A methionine near the start of a helix sits at the middle of this site on bacterial ribosome-binding factor A, between the target's strands and the rest of that helix.

Target sequence: MSTYQRPERVAQQLTQILSALLRQGVRDPRVTPLTITRVRMSPDLRVADINVVPLGGDGNGEELVAGLESATGFLRRQVGRQLRLRHTPELRFHLDTMLDQAIEMTRLLDRMSSEREE

Starting minibinder, 94 residues: MSPKEELEEIIEEMKKLKEKFEKGEKVKAKDLVKVLEEIKEFIKKNLKNEELEEFIESMIERAKFMDQIPPKWFKKKLFEKILEILEKIRKIFS

Predicted complex (target, then binder):
Amino acid sequence: MSTYQRPERVAQQLTQILSALLRQGVRDPRVTPLTITRVRMSPDLRVADINVVPLGGDGNGEELVAGLESATGFLRRQVGRQLRLRHTPELRFHLDTMLDQAIEMTRLLDRMSSEREE
Amino acid sequence: MSPKEELEEIIEEMKKLKEKFEKGEKVKAKDLVKVLEEIKEFIKKNLKNEELEEFIESMIERAKFMDQIPPKWFKKKLFEKILEILEKIRKIFS
């Protein structure tokens, strides 16, 4: 059994902390209401990859991520106060592409189905 | 068992999980991951398409934290998209 915090437990804590911070808002107006959909910690707990979508699943995701990137310094400082790790992780924000990827897979499957019929 | 028969069983399993979720019952991450692994294996064996396999693996990664992180609306979308994909796969093996 490991004596350090598991990445999954840290990801859960980070999700709760970030969700609360982002609900309060940040200065950048591009950071509109959002939902965190996945947090993946590096094994050494130094990097967090955070997937987000606009609240309700639509909106301008590119601007949202750009705004989050401009706010990472502030967010990381707040995370460091609450997370209590030896090293506060670097925060990397990404637009969650699950829905877009699903659309592309259905198109791929439609092409495969059409090729069999023809 | 034919690929079509195997796929119908997987679709039924996924539908049961989605119905459980819609009734407000807890769907354990391990149960969703199990069905997603079955989907991935079906694709590897019968379609041999790396893009689709990678997509299912990404869904497995998201599903592993379903008890803990994603909000309810995202879980709903995840179930809906998995079933949409399965229906499209079914069309190939009709």

That methionine is target M98. Beyond it, target M105, L109 and M112 form a nonpolar stripe, while the strands offer T35, T37 and R38, with D96 in a nearby loop. The binder meets this surface mainly with helices 3 and 4. All structures here are computed rather than measured, as is every verdict on whether binding rises, falls or holds. Each mutant is made from, and compared with, the best binder so far, called the working design.

Could R to D at position 62, L to W at 78 and I to L at 85 cost the binder some of its grip?

Result: Yes, the predicted grip loosens greatly, and the mutant cannot be placed reliably on the target. Binder R62 had formed a salt bridge with target D96, which an aspartate might repel. The mutations at 78, near target M98, and at 85, on the stripe, may share the blame.

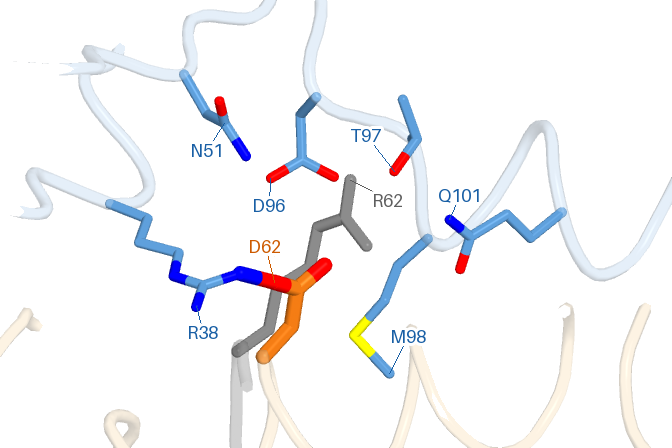
R to D at position 62 near target R38, D96 and M98, with the old side chain gray, the new one orange and the target's residues blue. Here and below, any dashes link polar atoms that lie close in one sampled model; the description keeps to bonds found in a majority of the models.

True or false: W to H at position 73, F to T at 74 and E to Y at 84 would cost the binder some binding.

Result: True, much of the predicted binding is lost, and no dependable complex emerges. In helix 4, binder W73 had lain against target T35, V53 and G57, and binder F74 against target T37, D96 and M98. Smaller, more polar side chains probably cover this surface poorly. Binder E84 had only grazed target T106.

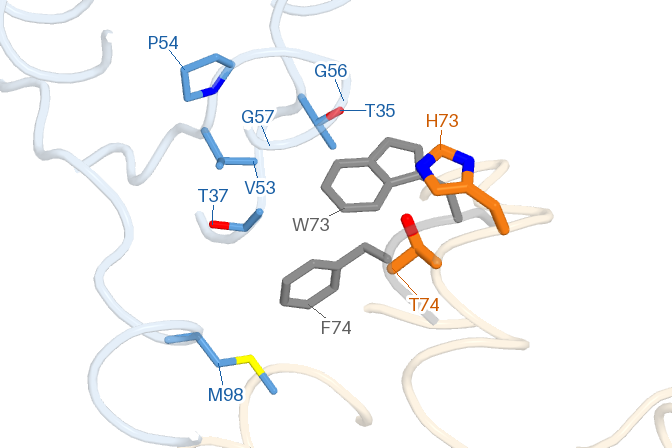
W to H at position 73 and F to T at 74, with target T35, T37, V53 and M98.

What happens to binding when the binder carries E to D at position 51 and I to K at 85?

Result: Binding is predicted to deteriorate sharply, leaving the binder's placement uncertain. Both original residues had touched target M105, and binder I85 also met target T106 and L109. Lysine plausibly brings a charge where this greasy surface offers it no partner.

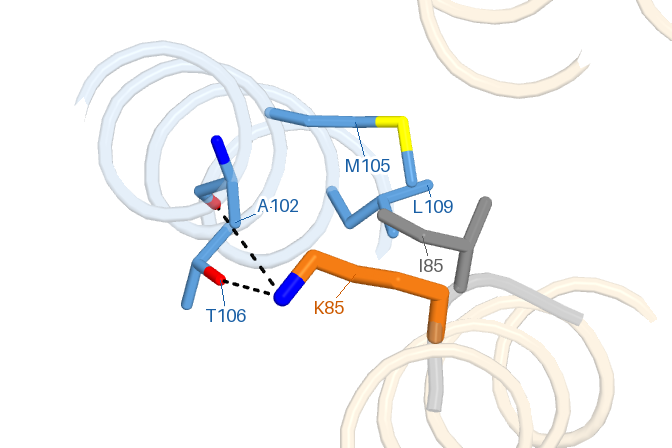
I to K at position 85, with target M105, T106 and L109.

Do N to F at position 49 and P to A at 71 favour or disfavour binding?

Result: They favour predicted binding, and both enter the working design. Binder N49, in a loop, had only brushed the stripe, whereas phenylalanine rests on target L108, L109 and M112. Binder A71 keeps the proline's contact with target T35, while binder W73 gains target L55 and G56. Burying more nonpolar surface is a likely benefit, though neither mutation is tested alone.

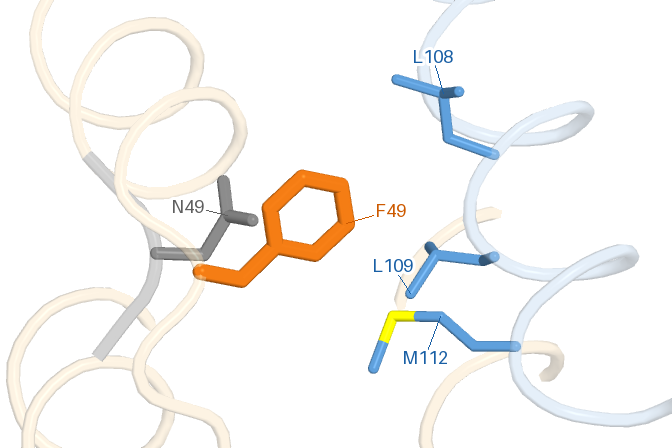
N to F at position 49, with target L108, L109 and M112.

Would L to K at position 78 and I to S at 92 make the binder better?

Result: Probably not; it looks far worse, with no trustworthy bound arrangement. Binder L78 had leaned on target M98, and binder I92 on target M112, S113 and R116. A charged lysine and a small, polar serine seem poor substitutes beside these methionines.

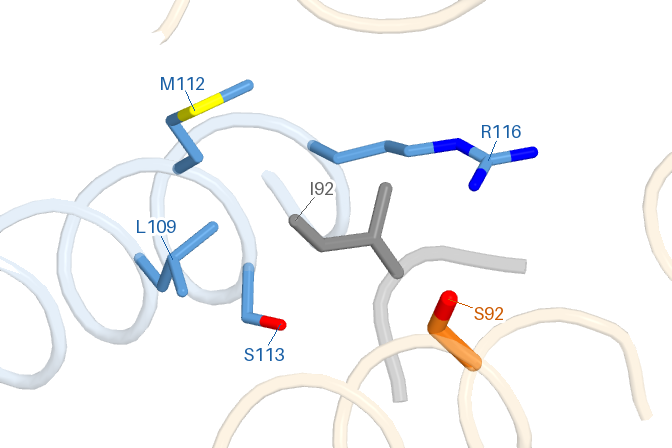
I to S at position 92, with the mutant laid onto the earlier design's pose beside target M112, S113 and R116.

Plainly, do L to K at position 52 and A to Q at 71 help or harm binding?

Result: They harm it, by prediction. Binder L52 had bridged target M105 and L109, but lysine keeps only M105. Glutamine at 71 still meets target T35, so poorer coverage of the stripe is a reasonable, unproven explanation.

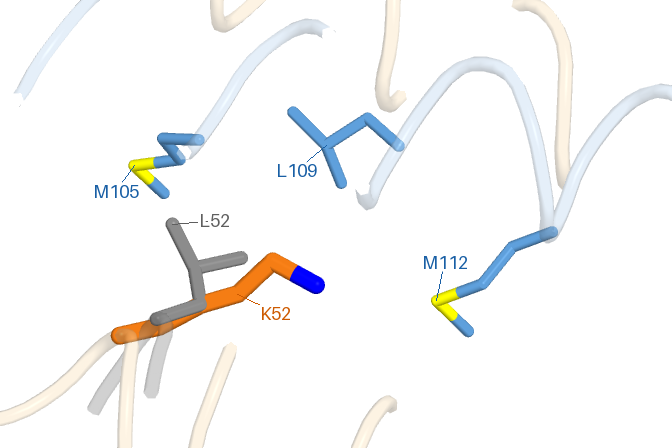
L to K at position 52, with target M105, L109 and M112.

Could E to D at position 61 and I to V at 89 weaken the binder's grip?

Result: No, the modelled grip stays about as before, and neither mutation is kept. Either acid at 61 only skims target R38, and valine at 89 reaches target L109 as isoleucine did. Each side chain shortens while keeping its chemistry.

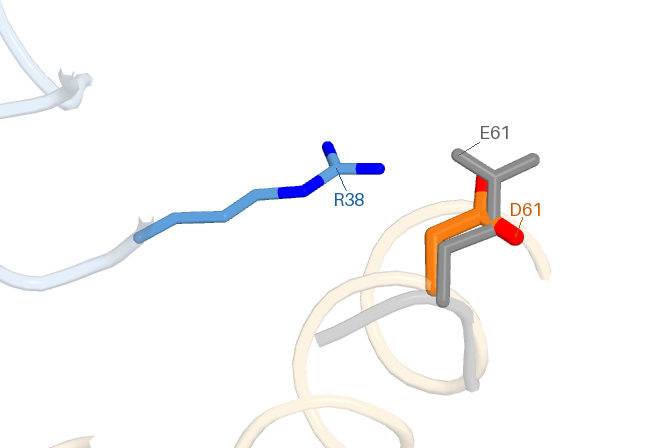
E to D at position 61, with target R38.

True or false: F to E at position 55, F to L at 74 and I to T at 92 would reduce binding.

Result: True, and the computed loss is large. Glutamate at 55 gives up target M98 and A102 and lies against target E104, a like charge. Leucine at 74 trades target M98 for L99, and threonine at 92 retains only target M112. Thinner nonpolar packing at several places probably adds up.

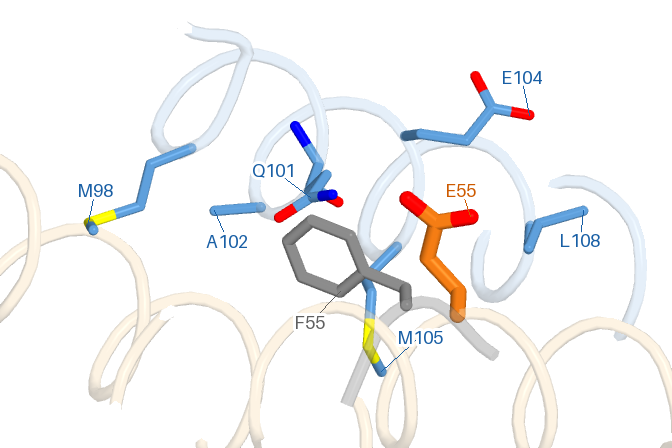
F to E at position 55, with target M98, A102, E104 and M105.

What happens to binding with N to Y at position 46 and E to D at 61?

Result: Binding is expected to improve, and both mutations are carried forward. This time binder D61 forms a salt bridge with target R38, and binder K64 gains another with target E8. Binder Y46 makes no lasting target contact. Since the same aspartate brought no gain earlier, the tyrosine may act indirectly, but the contacts do not show how.

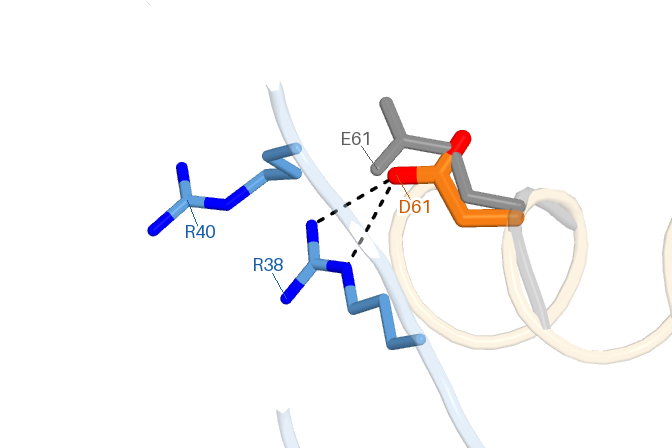
E to D at position 61, with the old binder laid onto the new pose beside target R38 and R40.

Do Q to F at position 68 and I to V at 85 favour or disfavour binding?

Result: They disfavour it in the prediction. Binder Q68 had made only glancing contacts, and phenylalanine now settles on target A11 and V39. Position 85 shifts from target L109 to M105 and T106. Binder E51 comes away from target M105, and binder R62 from target R38, so the new packing may come at a price elsewhere.

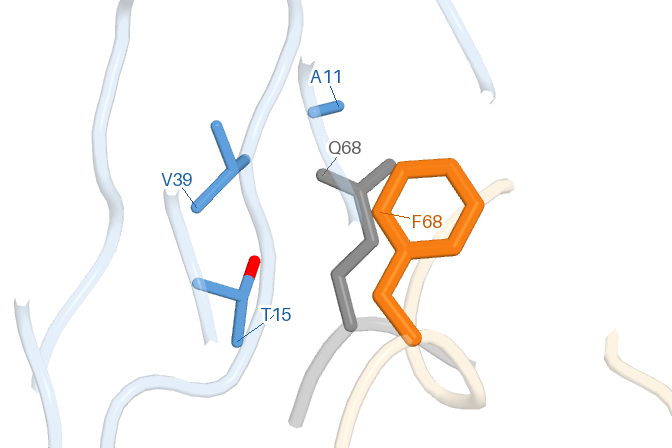
Q to F at position 68, with the old binder laid onto the new pose beside target A11, T15 and V39.

Would S to W at position 58 and W to D at 73 make the binder better?

Result: Probably not; it looks much worse. Binder W73 had covered target V53, G56 and G57 and hydrogen-bonded to the backbone of target P54 and L55. Aspartate hardly reaches that patch, and the new contact between binder W58 and target M98 apparently cannot compensate.

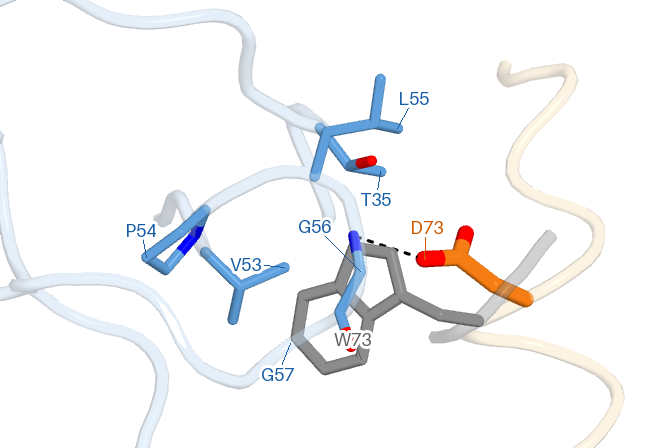
W to D at position 73, with target T35 and V53 through G57.

Put simply, do R to V at position 62 and L to S at 78 help or harm binding?

Result: They do severe harm to predicted binding, and no convincing complex is found. Binder R62 had touched target R38 and M98 while pairing with target D96. Valine cannot supply that salt bridge, which suggests the positive charge matters, although serine at 78 also removes a nonpolar neighbour of target M98.

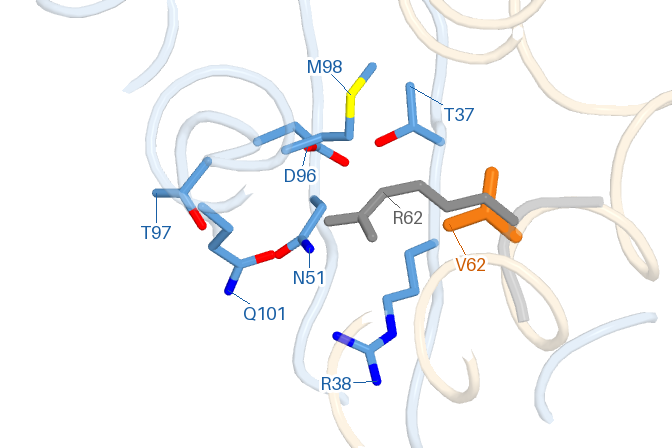
R to V at position 62, with the mutant laid onto the earlier design's pose beside target R38, D96 and M98.

Could E to I at position 6, E to N at 54 and P to T at 70 cost the binder some grip?

Result: Yes, the computed grip loosens. Positions 6 and 54 have no steady hold on the target before or after. Binder P70 had rested on target T35 and L55, contacts that threonine loses, and the salt bridges of binder D61 and K64 also disappear. Proline's rigidity may help position this loop.

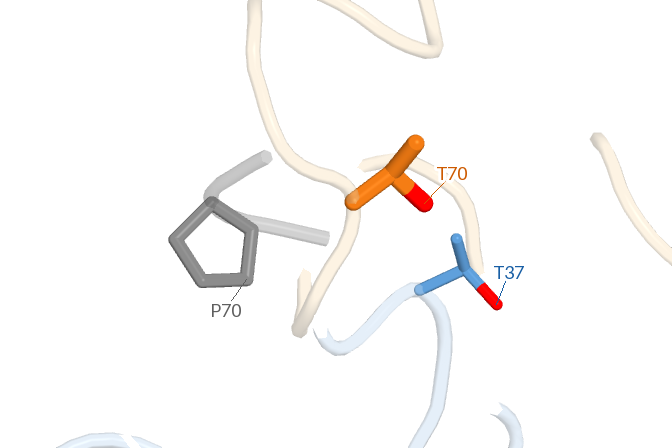
P to T at position 70, with the old binder laid onto the new pose beside target T37.

True or false: S to W at position 58 and I to W at 92 would cost the binder some binding.

Result: True, predicted binding falls. Binder W58 reaches target M98 and Q101, and position 92 keeps target M112 while exchanging S113 for R116. However, binder L52 loses target L109, and binder K64 loses target E8. The two bulky rings may disturb the surrounding fit.

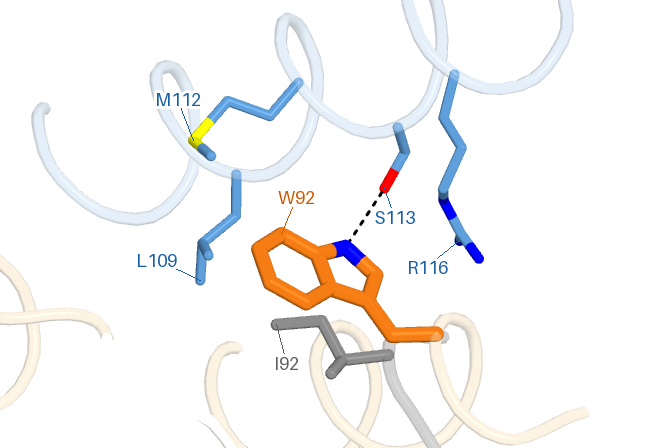
I to W at position 92, with target M112, S113 and R116.

What happens to binding when the binder carries S to I at position 58 and Q to F at 68?

Result: Modelled binding improves, and both mutations join the working design. Where serine scarcely met the target, isoleucine sits on target M98. Binder F68 now lies against target Q12, and binder F55 regains target M98. Phenylalanine at 68 also appeared in a losing mutant, so its value seems to depend on context.

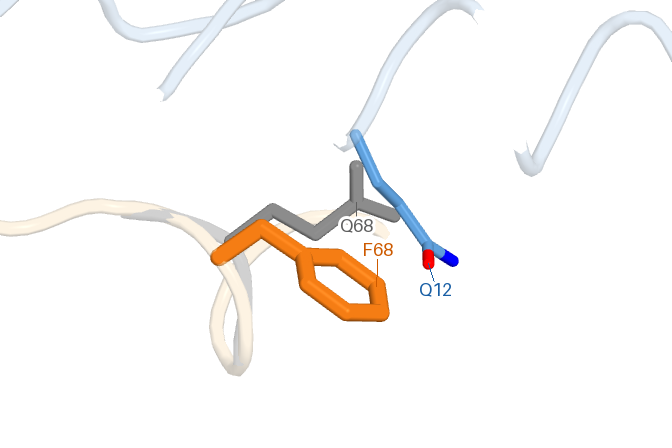
Q to F at position 68, with the old binder laid onto the new pose beside target Q12.

Do A to G at position 29, F to L at 55 and I to V at 89 favour or disfavour binding?

Result: They favour computed binding, and all three are kept. Leucine at 55 holds target Q101, A102 and M105 but releases M98, which binder M59 picks up, while binder F49 gains target M105. Binder V89 still meets target L109, and position 29 remains out of steady contact. The smaller side chains may let their neighbours settle closer, but no single mutation can be credited.

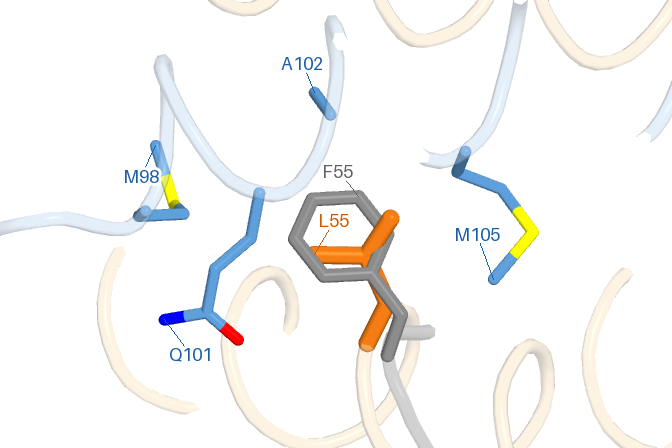
F to L at position 55, with target M98, Q101, A102 and M105.

Would R to I at position 62, F to E at 65 and I to D at 92 make the binder better?

Result: Probably not; it looks far worse and has no reliable placement. Isoleucine cannot pair with target D96 as arginine did. Binder F65 had covered target T15, T37, R38 and V39, and binder I92 target M112 and R116. Acids at these packed positions are probably costly to bury, even near arginines.

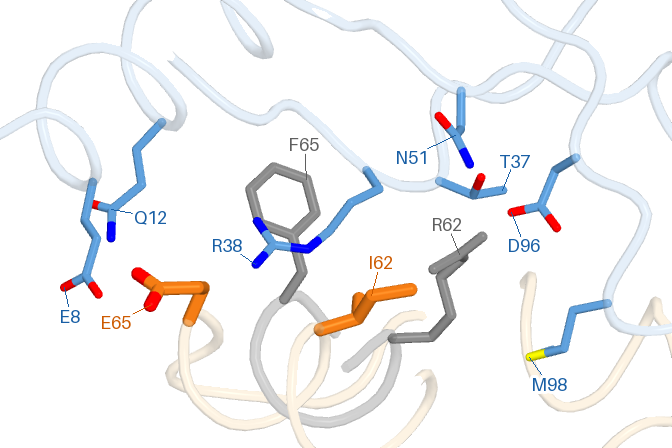
F to E at position 65 and R to I at 62, with the mutant laid onto the earlier design's pose beside target T37, R38, D96 and M98.

Plainly, do I to V at position 85 and I to L at 92 help or harm binding?

Result: Neither, really; predicted binding stays about level, and the working design is unchanged. Position 85 touches the target only lightly either way. Leucine at 92 preserves the packing against target M112 and the backbone hydrogen bond to target R116, which probably explains the tolerance.

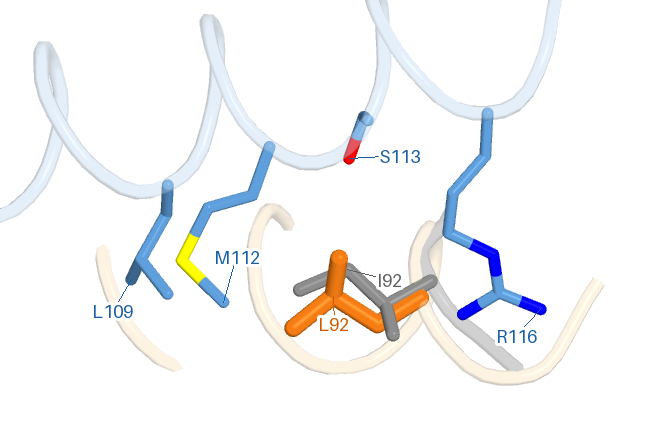
I to L at position 92, with target M112, S113 and R116.

The best design overall carries binder residues G29, Y46, F49, L55, I58, D61, F68, A71 and V89. It is predicted to be far better than the start, and its interface is modelled with confidence.

Final sequence: MSPKEELEEIIEEMKKLKEKFEKGEKVKGKDLVKVLEEIKEFIKKYLKFEELEELIEIMIDRAKFMDFIPAKWFKKKLFEKILEILEKVRKIFS

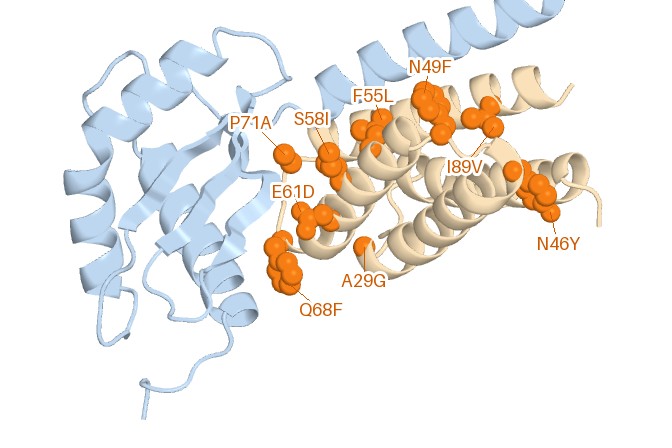
The whole final complex, with the target pale blue, the binder pale orange and the side chains that differ from the start as orange spheres.

The predictions favour nonpolar cover along the target helix from M98 to M112: on the binder, phenylalanine at 49, leucines at 52, 55 and 78, isoleucine at 58, isoleucine or valine at 85 and 89, and isoleucine or leucine at 92. Over the target's strands and adjoining loop, they favour aromatic binder residues at 65, 73 and 74, with proline retained at 70. Charges suit places where they have partners: binder R62 with target D96, binder D61 with target R38 and R40, and binder K88 with target D110.

Because the mutations came in groups, each preference is an inference. Taken together, the predictions argue against replacing binder R62, shrinking binder W73, putting tryptophan at 58 or 92, or swapping the nonpolar side chains that face the target's methionines and leucines for charged or small polar ones.